# Side-chain requirements of a minibinder for a histidine phosphatase family protein

The target was a histidine phosphatase family protein from Bacillota, possibly a single domain of it. Its binding site comprised an N-terminal strand, the helices on either side and an arginine-rich loop. All structures and changes in binding described here were computed, and none was measured.

Target sequence: MEDTIIYLIRHAETVDENGIRNTSEDSQMINEKEILSVQGEEQSKKLSENIELNNLDTIWSSSYTRAKATAKYIANTNNLPLNLDSNLNERKLGNLTELGEFMKDKKTRDPSQEQLLDREFKTSDGESAEETRQRMNKFFDKILKEYEGKRIAVISHRRFHKIFLTKLVRSK

Starting sequence of the 64-residue binder: MSITIEVEVDEDGAVIVRVSYPGLRPVKIVFIPTSPEDPEEVEEEIEEAVEYAREIMRLIEGRR

Here is the predicted structure of the unmutated complex.
């Protein structure tokens, strides 16, 4: 039985290179539709030429435009359909005003419980770090059951739980 | 008996994470950077690779 191989790929560069270009920062729809930059398109084409990605059994992507655009070249090269799974989507931050207030409040809270509160915190329209982790686990559980011994590409987002980086992630 | 996590960067800049656990079927996690020339990007890929490896490992153990 061959090993299961999962290729994890973050989406390529977007037009909002510094992450601050939309005047409607609270709009989830604008975030979902952010497109690749010209350099991001070139990065994606170069990715599709990587010989390691030449013999895939399946390819999966976040439903966000930037991830799909990154994945399309790889899918085409492999002659595979591109599968989407919203469990791979970037963590919804929701109301950025509420998030900003939470981050300021965080400095006055009891440090011994800060990690737990960060995992459970969410804005009125957002996700907690724990909810994001749980849906990612659902995706990988599905993949490991369905594609045992196969070669799987997964295009998603940089550390979408980064706001809640915890001692657990960096501890031994 | 131990869990082994091995991380390497190959000549093309890919970050390869191998997670081995005695008694479980092996899973290879290969992170392919979009900007391999940027050391900060590579470092962030390694951090993410370790986190994903730990989550996959928990799923594999849960299936036993």
């Amino acid at each position: 039985m061959e090993d299961t191989i999962i290729y994890l790929i973050r989406h390529a560069e977007t037009v909002d290179e510094n992450g601050i270009r939309n005047t409607s920062e609270d709009s989830q729809m604008i975030n979902e539709k952010e497109i690749l930059s010209v350099q991001g398109e070139e990065q994606s084409k170069k990715l599709s030429e990587n010989i390691e990605l030449n013999n895939l059994d399946t390819i999966w992507s976040s439903s966000y435009t930037r991830a799909k655009a990154t994945a399309k070249y790889i899918a085409n090269t492999n002659n595979l359909p591109l599968n989407l799974d919203s469990n791979l989507n970037e963590r919804k931050l929701g109301n950025l005003t509420e998030l900003g207030e939470f981050m300021k409040d965080k400095k006055t809270r009891d440090p011994s419980q800060e990690q737990l509160l960060d995992r459970e915190f969410k804005t009125s329209d957002g996700e907690s770090a724990e909810e994001t982790r749980q849906r990612m686990n659902k995706f990988f559980d599905k993949i490991l059951k369905e594609y045992e011994g196969k070669r799987i590409a997964v295009i998603s987002h940089r550390r979408f739980h980064k706001i809640f980086l915890t001692k657990l992630v960096r501890s031994k | 008996m131990s869990i082994t996590i091995e991380v390497e960067v190959d000549e093309d800049g890919a970050v390869i994470v191998r997670v081995s656990y005695p008694g479980l079927r092996p899973v290879k996690i290969v992170f392919i950077p979009t900007s391999p020339e940027d050391p900060e990007e590579v470092e962030e890929e390694i951090e993410e690779a370790v986190e994903y490896a730990r989550e996959i490992m928990r799923l594999i153990e849960g299936r036993r």

In the starting model, the binder's third strand paired with target residues T4 to L8. Its helix presented glutamates to target R10, R133 and R158, and hydrophobic side chains to target L8, M136, F140 and L144. Each mutant was made from the best design so far, the current lead, and compared with it. Mutations always refer to the binder.

## 1. E44N+E51K

E44N+E51K was predicted to bind more weakly than the starting design. Binder E44 had formed a salt bridge with target R158, while binder E51 only grazed target H161. The mutant could not be placed reliably, so its contacts offered no explanation, although removing negative charge near a basic loop was a plausible cost.

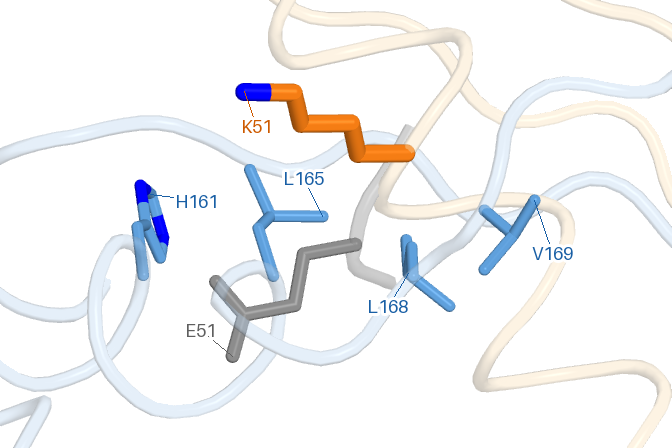
E51K with target H161, L165, L168 and V169, showing the old side chain in gray, the new one in orange and target residues in blue. Here and below, any dashes link polar atoms that lie close in one sampled model; the text counts only contacts that most of the models share.

## 2. I32R+E48P

Predicted binding also weakened with I32R+E48P. On the binder's strand, R32 kept its backbone hydrogen bond to target L8 but traded packing on target L53 for a salt bridge with target E52. In the helix, P48 lost the glutamate's contact with target R158. The binder shifted, and its Y52 left target L8, M136 and F140. Proline may have distorted the helix, but the two effects could not be separated.

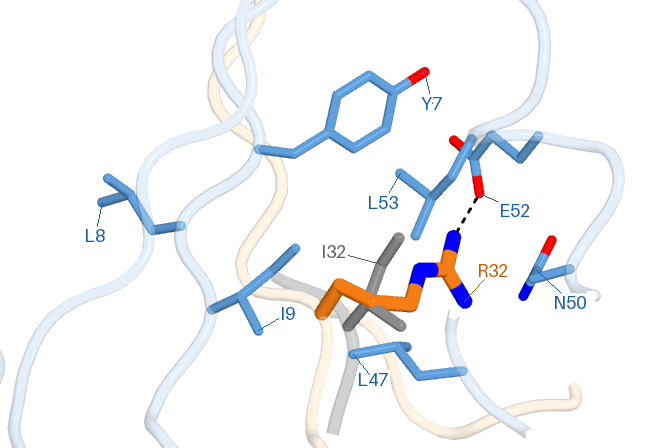
I32R among target Y7, L8, E52 and L53.

## 3. V30Y+T34W

The V30Y+T34W mutant was predicted to bind more weakly. Binder Y30 reached target E52, and W34, in the loop after the strand, lay against target R10, A12, E13 and E17, where threonine had made only glancing contacts. However, backbone hydrogen bonds to target T4 and I6 disappeared, as did the one from binder I32 to target L8. The added bulk seemed to disturb the strand pairing.

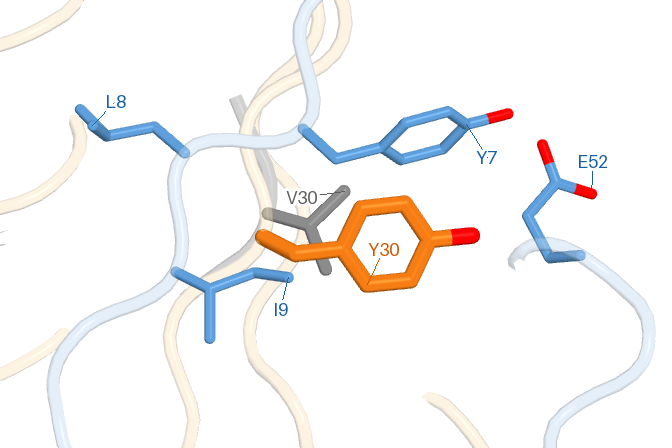
V30Y with target Y7, L8, I9 and E52, the old binder overlaid on the new pose.

## 4. M1S+E51D

M1S+E51D left predicted binding essentially unchanged and was not adopted. The binder's first residue had no stable contact in either form, and position 51 went from brushing target H161 to brushing target R159. Both appeared peripheral, and the loss of packing between binder Y52 and target F140 brought no evident penalty.

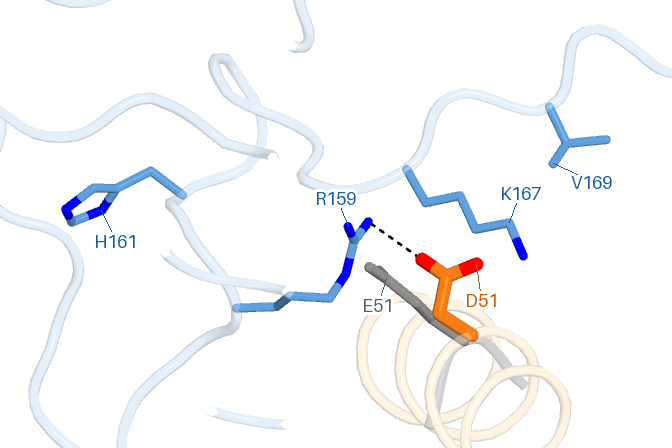
E51D near target R159 and H161.

## 5. E55D

With E55D, the binder was predicted to bind much more tightly. In the helix, glutamate had formed a salt bridge with target R133 and a hydrogen bond to target N137. Aspartate kept the bridge, packed against N137 and added a bridge to target R159. Being one methylene shorter, it probably held its charge where both arginines could share it. This mutant became the current lead.

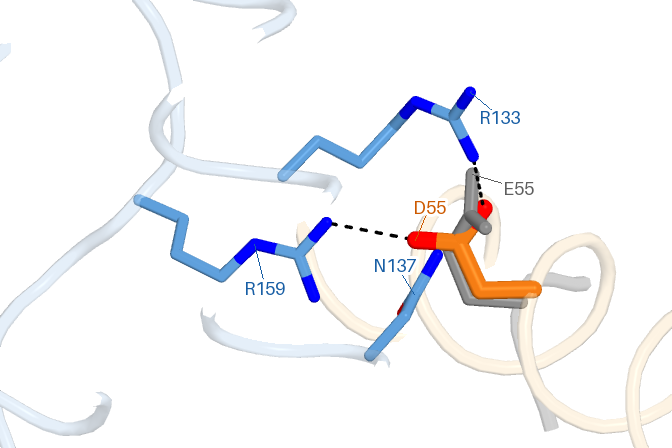
E55D with target R133, N137 and R159.

## 6. P26M+E48F

P26M+E48F was predicted to bind far more weakly than the current lead. Binder M26 preserved the proline's contacts with target D3 and T4. Binder E48, however, had packed on target R158 and hydrogen-bonded to the backbone of target R159, whereas F48 merely brushed target R10. The binder moved and lost contacts near the target's N-terminus. Removing an acid from the basic loop was the likelier cause.

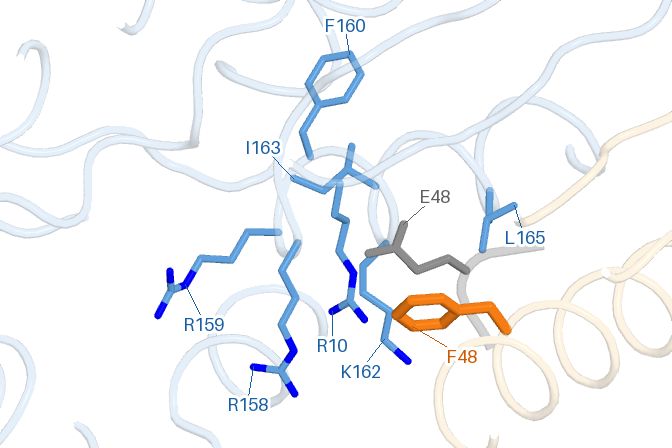
E48F with target R10, R158, R159 and F160.

## 7. V30I+E48I

A large loss of predicted binding followed V30I+E48I. Binder I30 retained the strand pairing and added packing on target I5. Binder I48 touched target K162 instead of R158 and R159, and binder Y52 also lost target R159. Since the strand contacts survived, suspicion fell on position 48, where a hydrocarbon could supply neither charge nor side-chain hydrogen bonds.

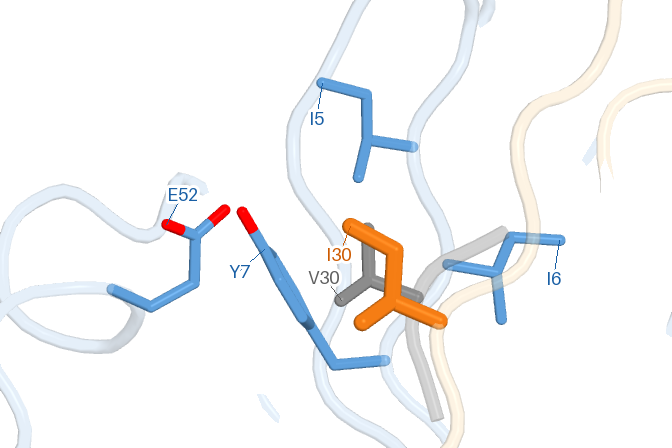
V30I with target I5, I6, Y7 and E52.

## 8. V30I+T34I

V30I+T34I was predicted to bind more tightly. Binder I30 again packed on target I5 and Y7 with its backbone hydrogen bonds intact, while position 34 moved from target L47 to A12 and Q43. A modest increase in hydrophobic surface apparently suited this edge, though neither mutation could be credited alone. The result also pointed to E48I as the liability in the previous mutant. Both mutations joined E55D in the current lead.

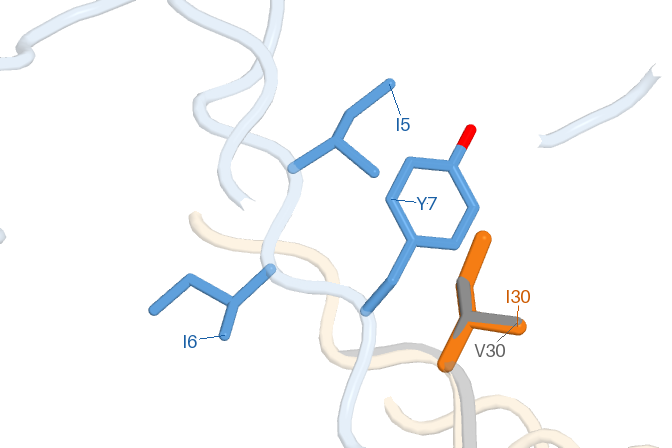
V30I against target I5, I6 and Y7.

## 9. Y52R+R63D

For Y52R+R63D, much weaker binding was predicted. Binder R52 still packed on target L8 and F140, but lost target R159 and brought positive charge into a hydrophobic patch bordered by arginines. At the helix end, binder R63 had hydrogen-bonded to the backbone of target D141 and L144, whereas D63 sat near the like charge of D141. The pose shifted, and either mismatch could have been responsible.

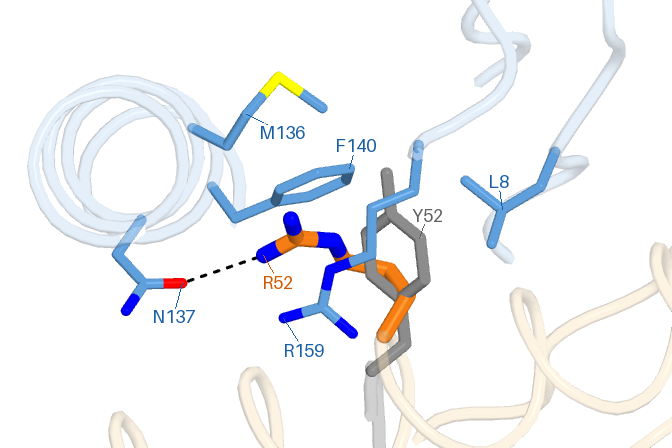
Y52R with target L8, M136, F140 and R159.

## 10. E48K

E48K alone was predicted to bind far more weakly. The binder's glutamate had packed on target R158 and F160 and hydrogen-bonded to the backbone of target R159 and F160. Lysine lost these contacts, touched target H161 and placed a positive charge near target R10, and the binder shifted. This single mutation strongly suggested that the pocket favored an acid.

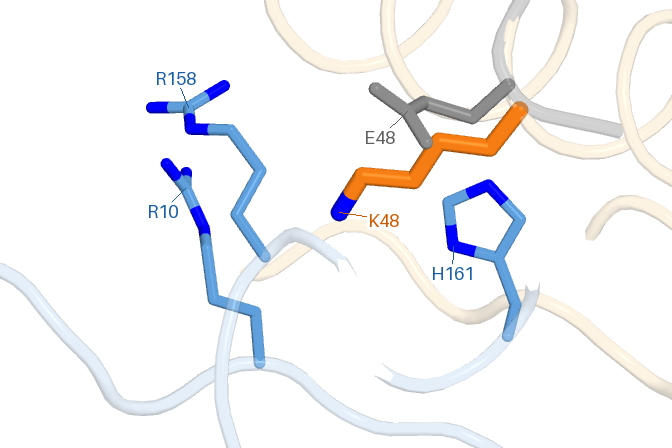
E48K with target R10, R158 and H161, the old binder overlaid on the new pose.

## 11. R25E

The R25E mutant was predicted to bind more weakly. From the loop before the pairing strand, binder R25 had packed on target M1, E2, D3, E148 and G149 and hydrogen-bonded to the backbone of E2. Glutamate made no lasting contact, probably because this acidic corner repelled it. New salt bridges elsewhere, including one between binder K28 and target D3, did not compensate.

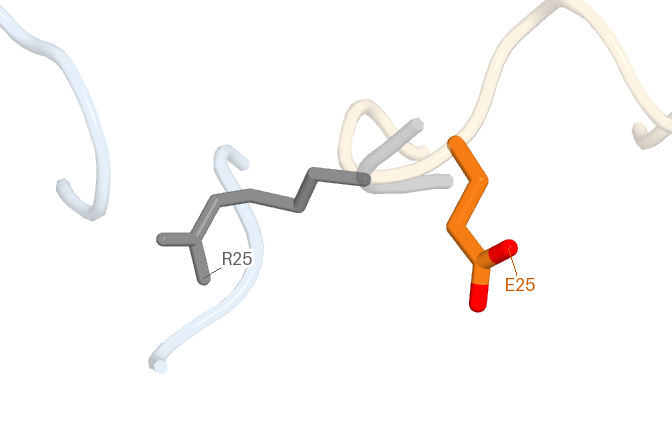
R25E, with the old binder overlaid on the new pose and no target residue near enough to draw.

## 12. I29L+G62R

Tighter binding was predicted for I29L+G62R. On the strand, binder L29 kept the packing on target L8 and extended it to I6. Near the helix end, R62 formed a salt bridge with target D141, where glycine had offered no side chain. Binder R63 lost its hydrogen bond to that residue, while binder E44 gained a bridge to target R10. Better packing and charge pairing may both have contributed, and both mutations entered the current lead.

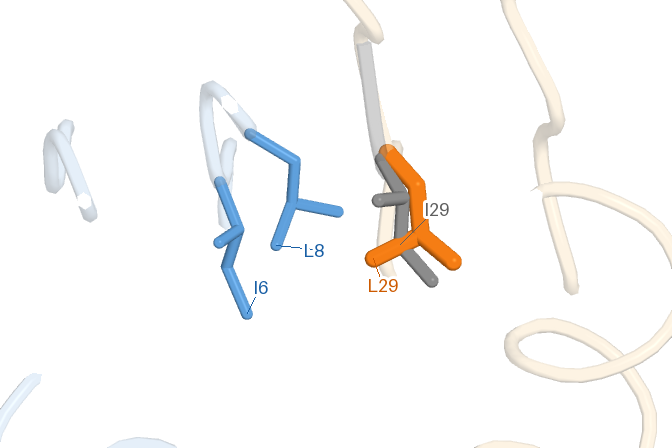
I29L against target I6 and L8.

## 13. E48D

E48D was predicted to bind about as tightly as the current lead, which was retained. Binder D48 lost the hydrogen bonds to the backbone of target R159 and F160, but formed a salt bridge with target R158 and still packed on R159. Negative charge therefore seemed more important here than side-chain length or any particular hydrogen bond.

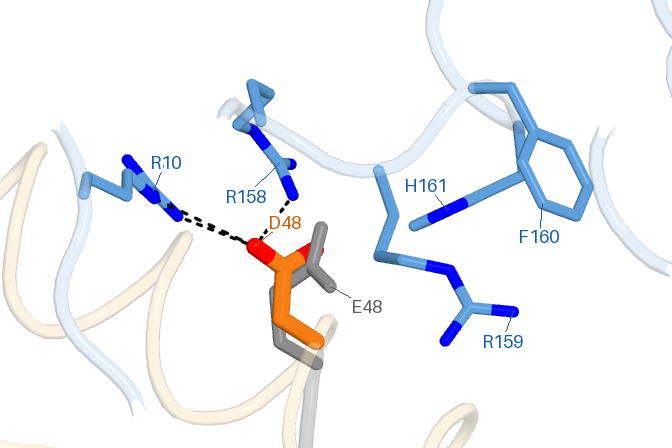
E48D with target R10, R158, R159 and F160.

## 14. L29I+E48V

L29I+E48V weakened predicted binding. Returning to isoleucine at binder position 29 gave up target I6, and V48 made no persistent contact with the basic loop. The salt bridge to target D141 also passed from binder R62 to R63. The outcome agreed with a preference for an acid at position 48, although the reversion may have shared the cost.

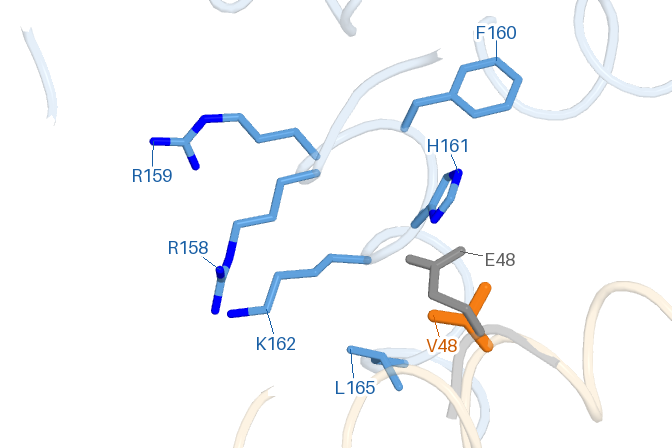
E48V near target R158, R159, F160 and H161.

## 15. L59Q+R63H

The L59Q+R63H mutant was predicted to bind more weakly. Binder L59 had packed on target F140, D141 and L144, whereas polar Q59 only skimmed target N137 and D141. Binder H63 reproduced neither the arginine's contacts with target L144 nor its salt bridge to target E148. The bridge from binder R62 to target D141 vanished too, suggesting that the helix end had loosened.

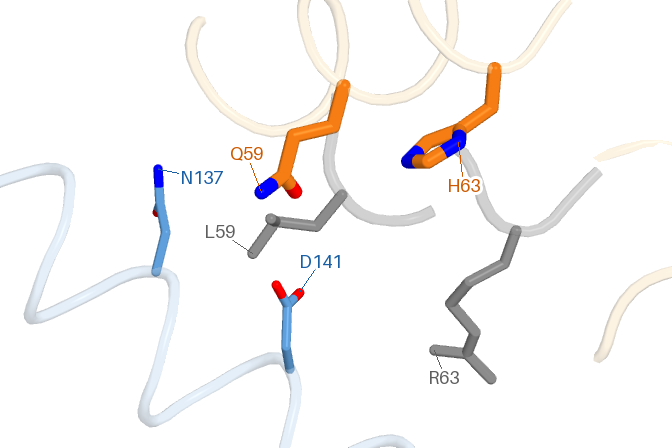
L59Q+R63H with target N137 and D141, the old binder overlaid on the new pose.

## 16. I32W+S35L

Predicted binding fell sharply with I32W+S35L. Binder W32 kept its backbone hydrogen bond but left target Y7 and L53 for L47, N50 and E52, perhaps because the ring did not fit the isoleucine's niche. In the following loop, binder L35 could not replace the serine's hydrogen bond to target Q43. The salt bridge between binder E41 and target R10 was also lost.

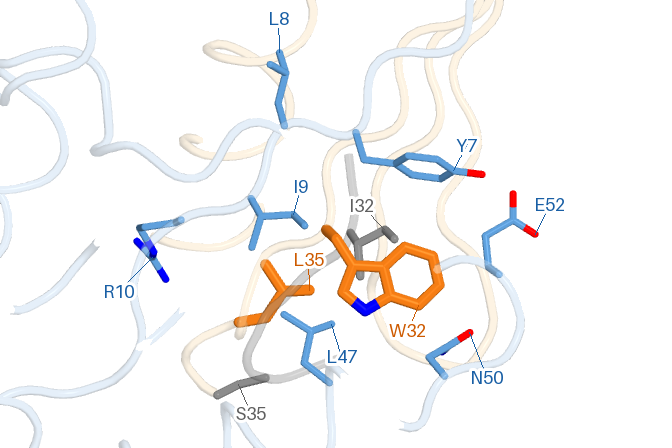
I32W+S35L with target Y7, R10, L47, N50 and E52.

## 17. R25M+I32V

R25M+I32V was predicted to bind more weakly. Binder M25 covered much the same surface as arginine, but lacked its positive charge and its hydrogen bond to the backbone of target E2. The smaller binder V32 touched target Y7 and I9 but no longer L53, and binder R63 lost its bridge to target E148. Packing alone seemed insufficient at position 25, although I32V could also have explained the loss.

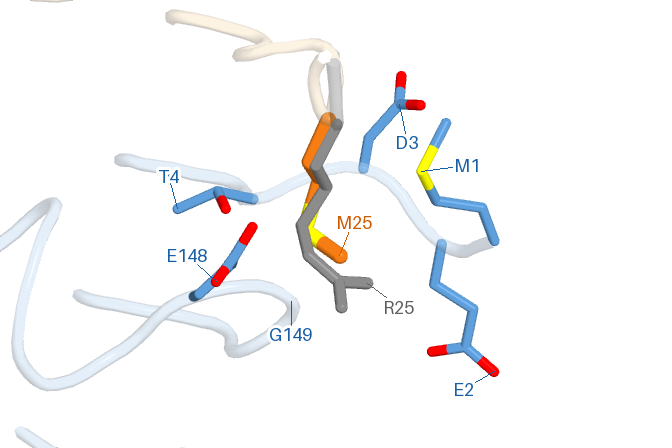
R25M with target M1, E2, D3, E148 and G149.

## The final design and what the target favors

The best design was mutant 12, which carried I29L+V30I+T34I+E55D+G62R. It was predicted to bind much more tightly than the starting design, with a confidently modelled interface.

Final sequence: MSITIEVEVDEDGAVIVRVSYPGLRPVKLIFIPISPEDPEEVEEEIEEAVEYARDIMRLIERRR

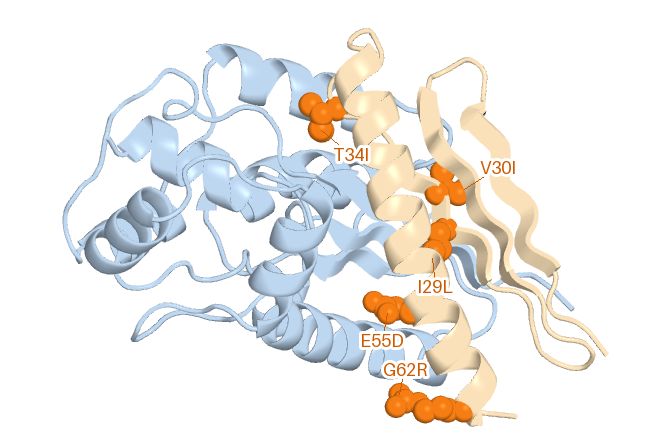
The final complex, with the target in pale blue, the binder in pale orange and side chains that differ from the start as orange spheres.

The predictions favored a binder strand paired with target T4, I6 and L8 and lined with medium-sized aliphatic side chains: leucine at binder position 29 and isoleucine at 30 and 32, followed by isoleucine at 34 and serine at 35 near target Q43. Mutants with large aromatics at 30, 32 or 34 fared worse, as did every replacement of binder I32, although all were tested alongside another mutation.

Along the helix, the predictions favored acids facing the target's arginines. The clearest evidence supported aspartate at binder position 55, between target R133 and R159, and either glutamate or aspartate at 48, with binder E41 and E44 engaging target R10 and R158. Binder Y52, I56 and L59 covered the hydrophobic patch around target F140, and mutants that introduced charge or polarity at 52 or 59 did poorly.

At the acidic rim the preference reversed, with arginines at binder positions 25, 62 and 63 facing target E2, D141 and E148. The changes to avoid, on these predictions, were removing the acid at position 48, placing like charges together and adding bulk that disturbed the paired strands.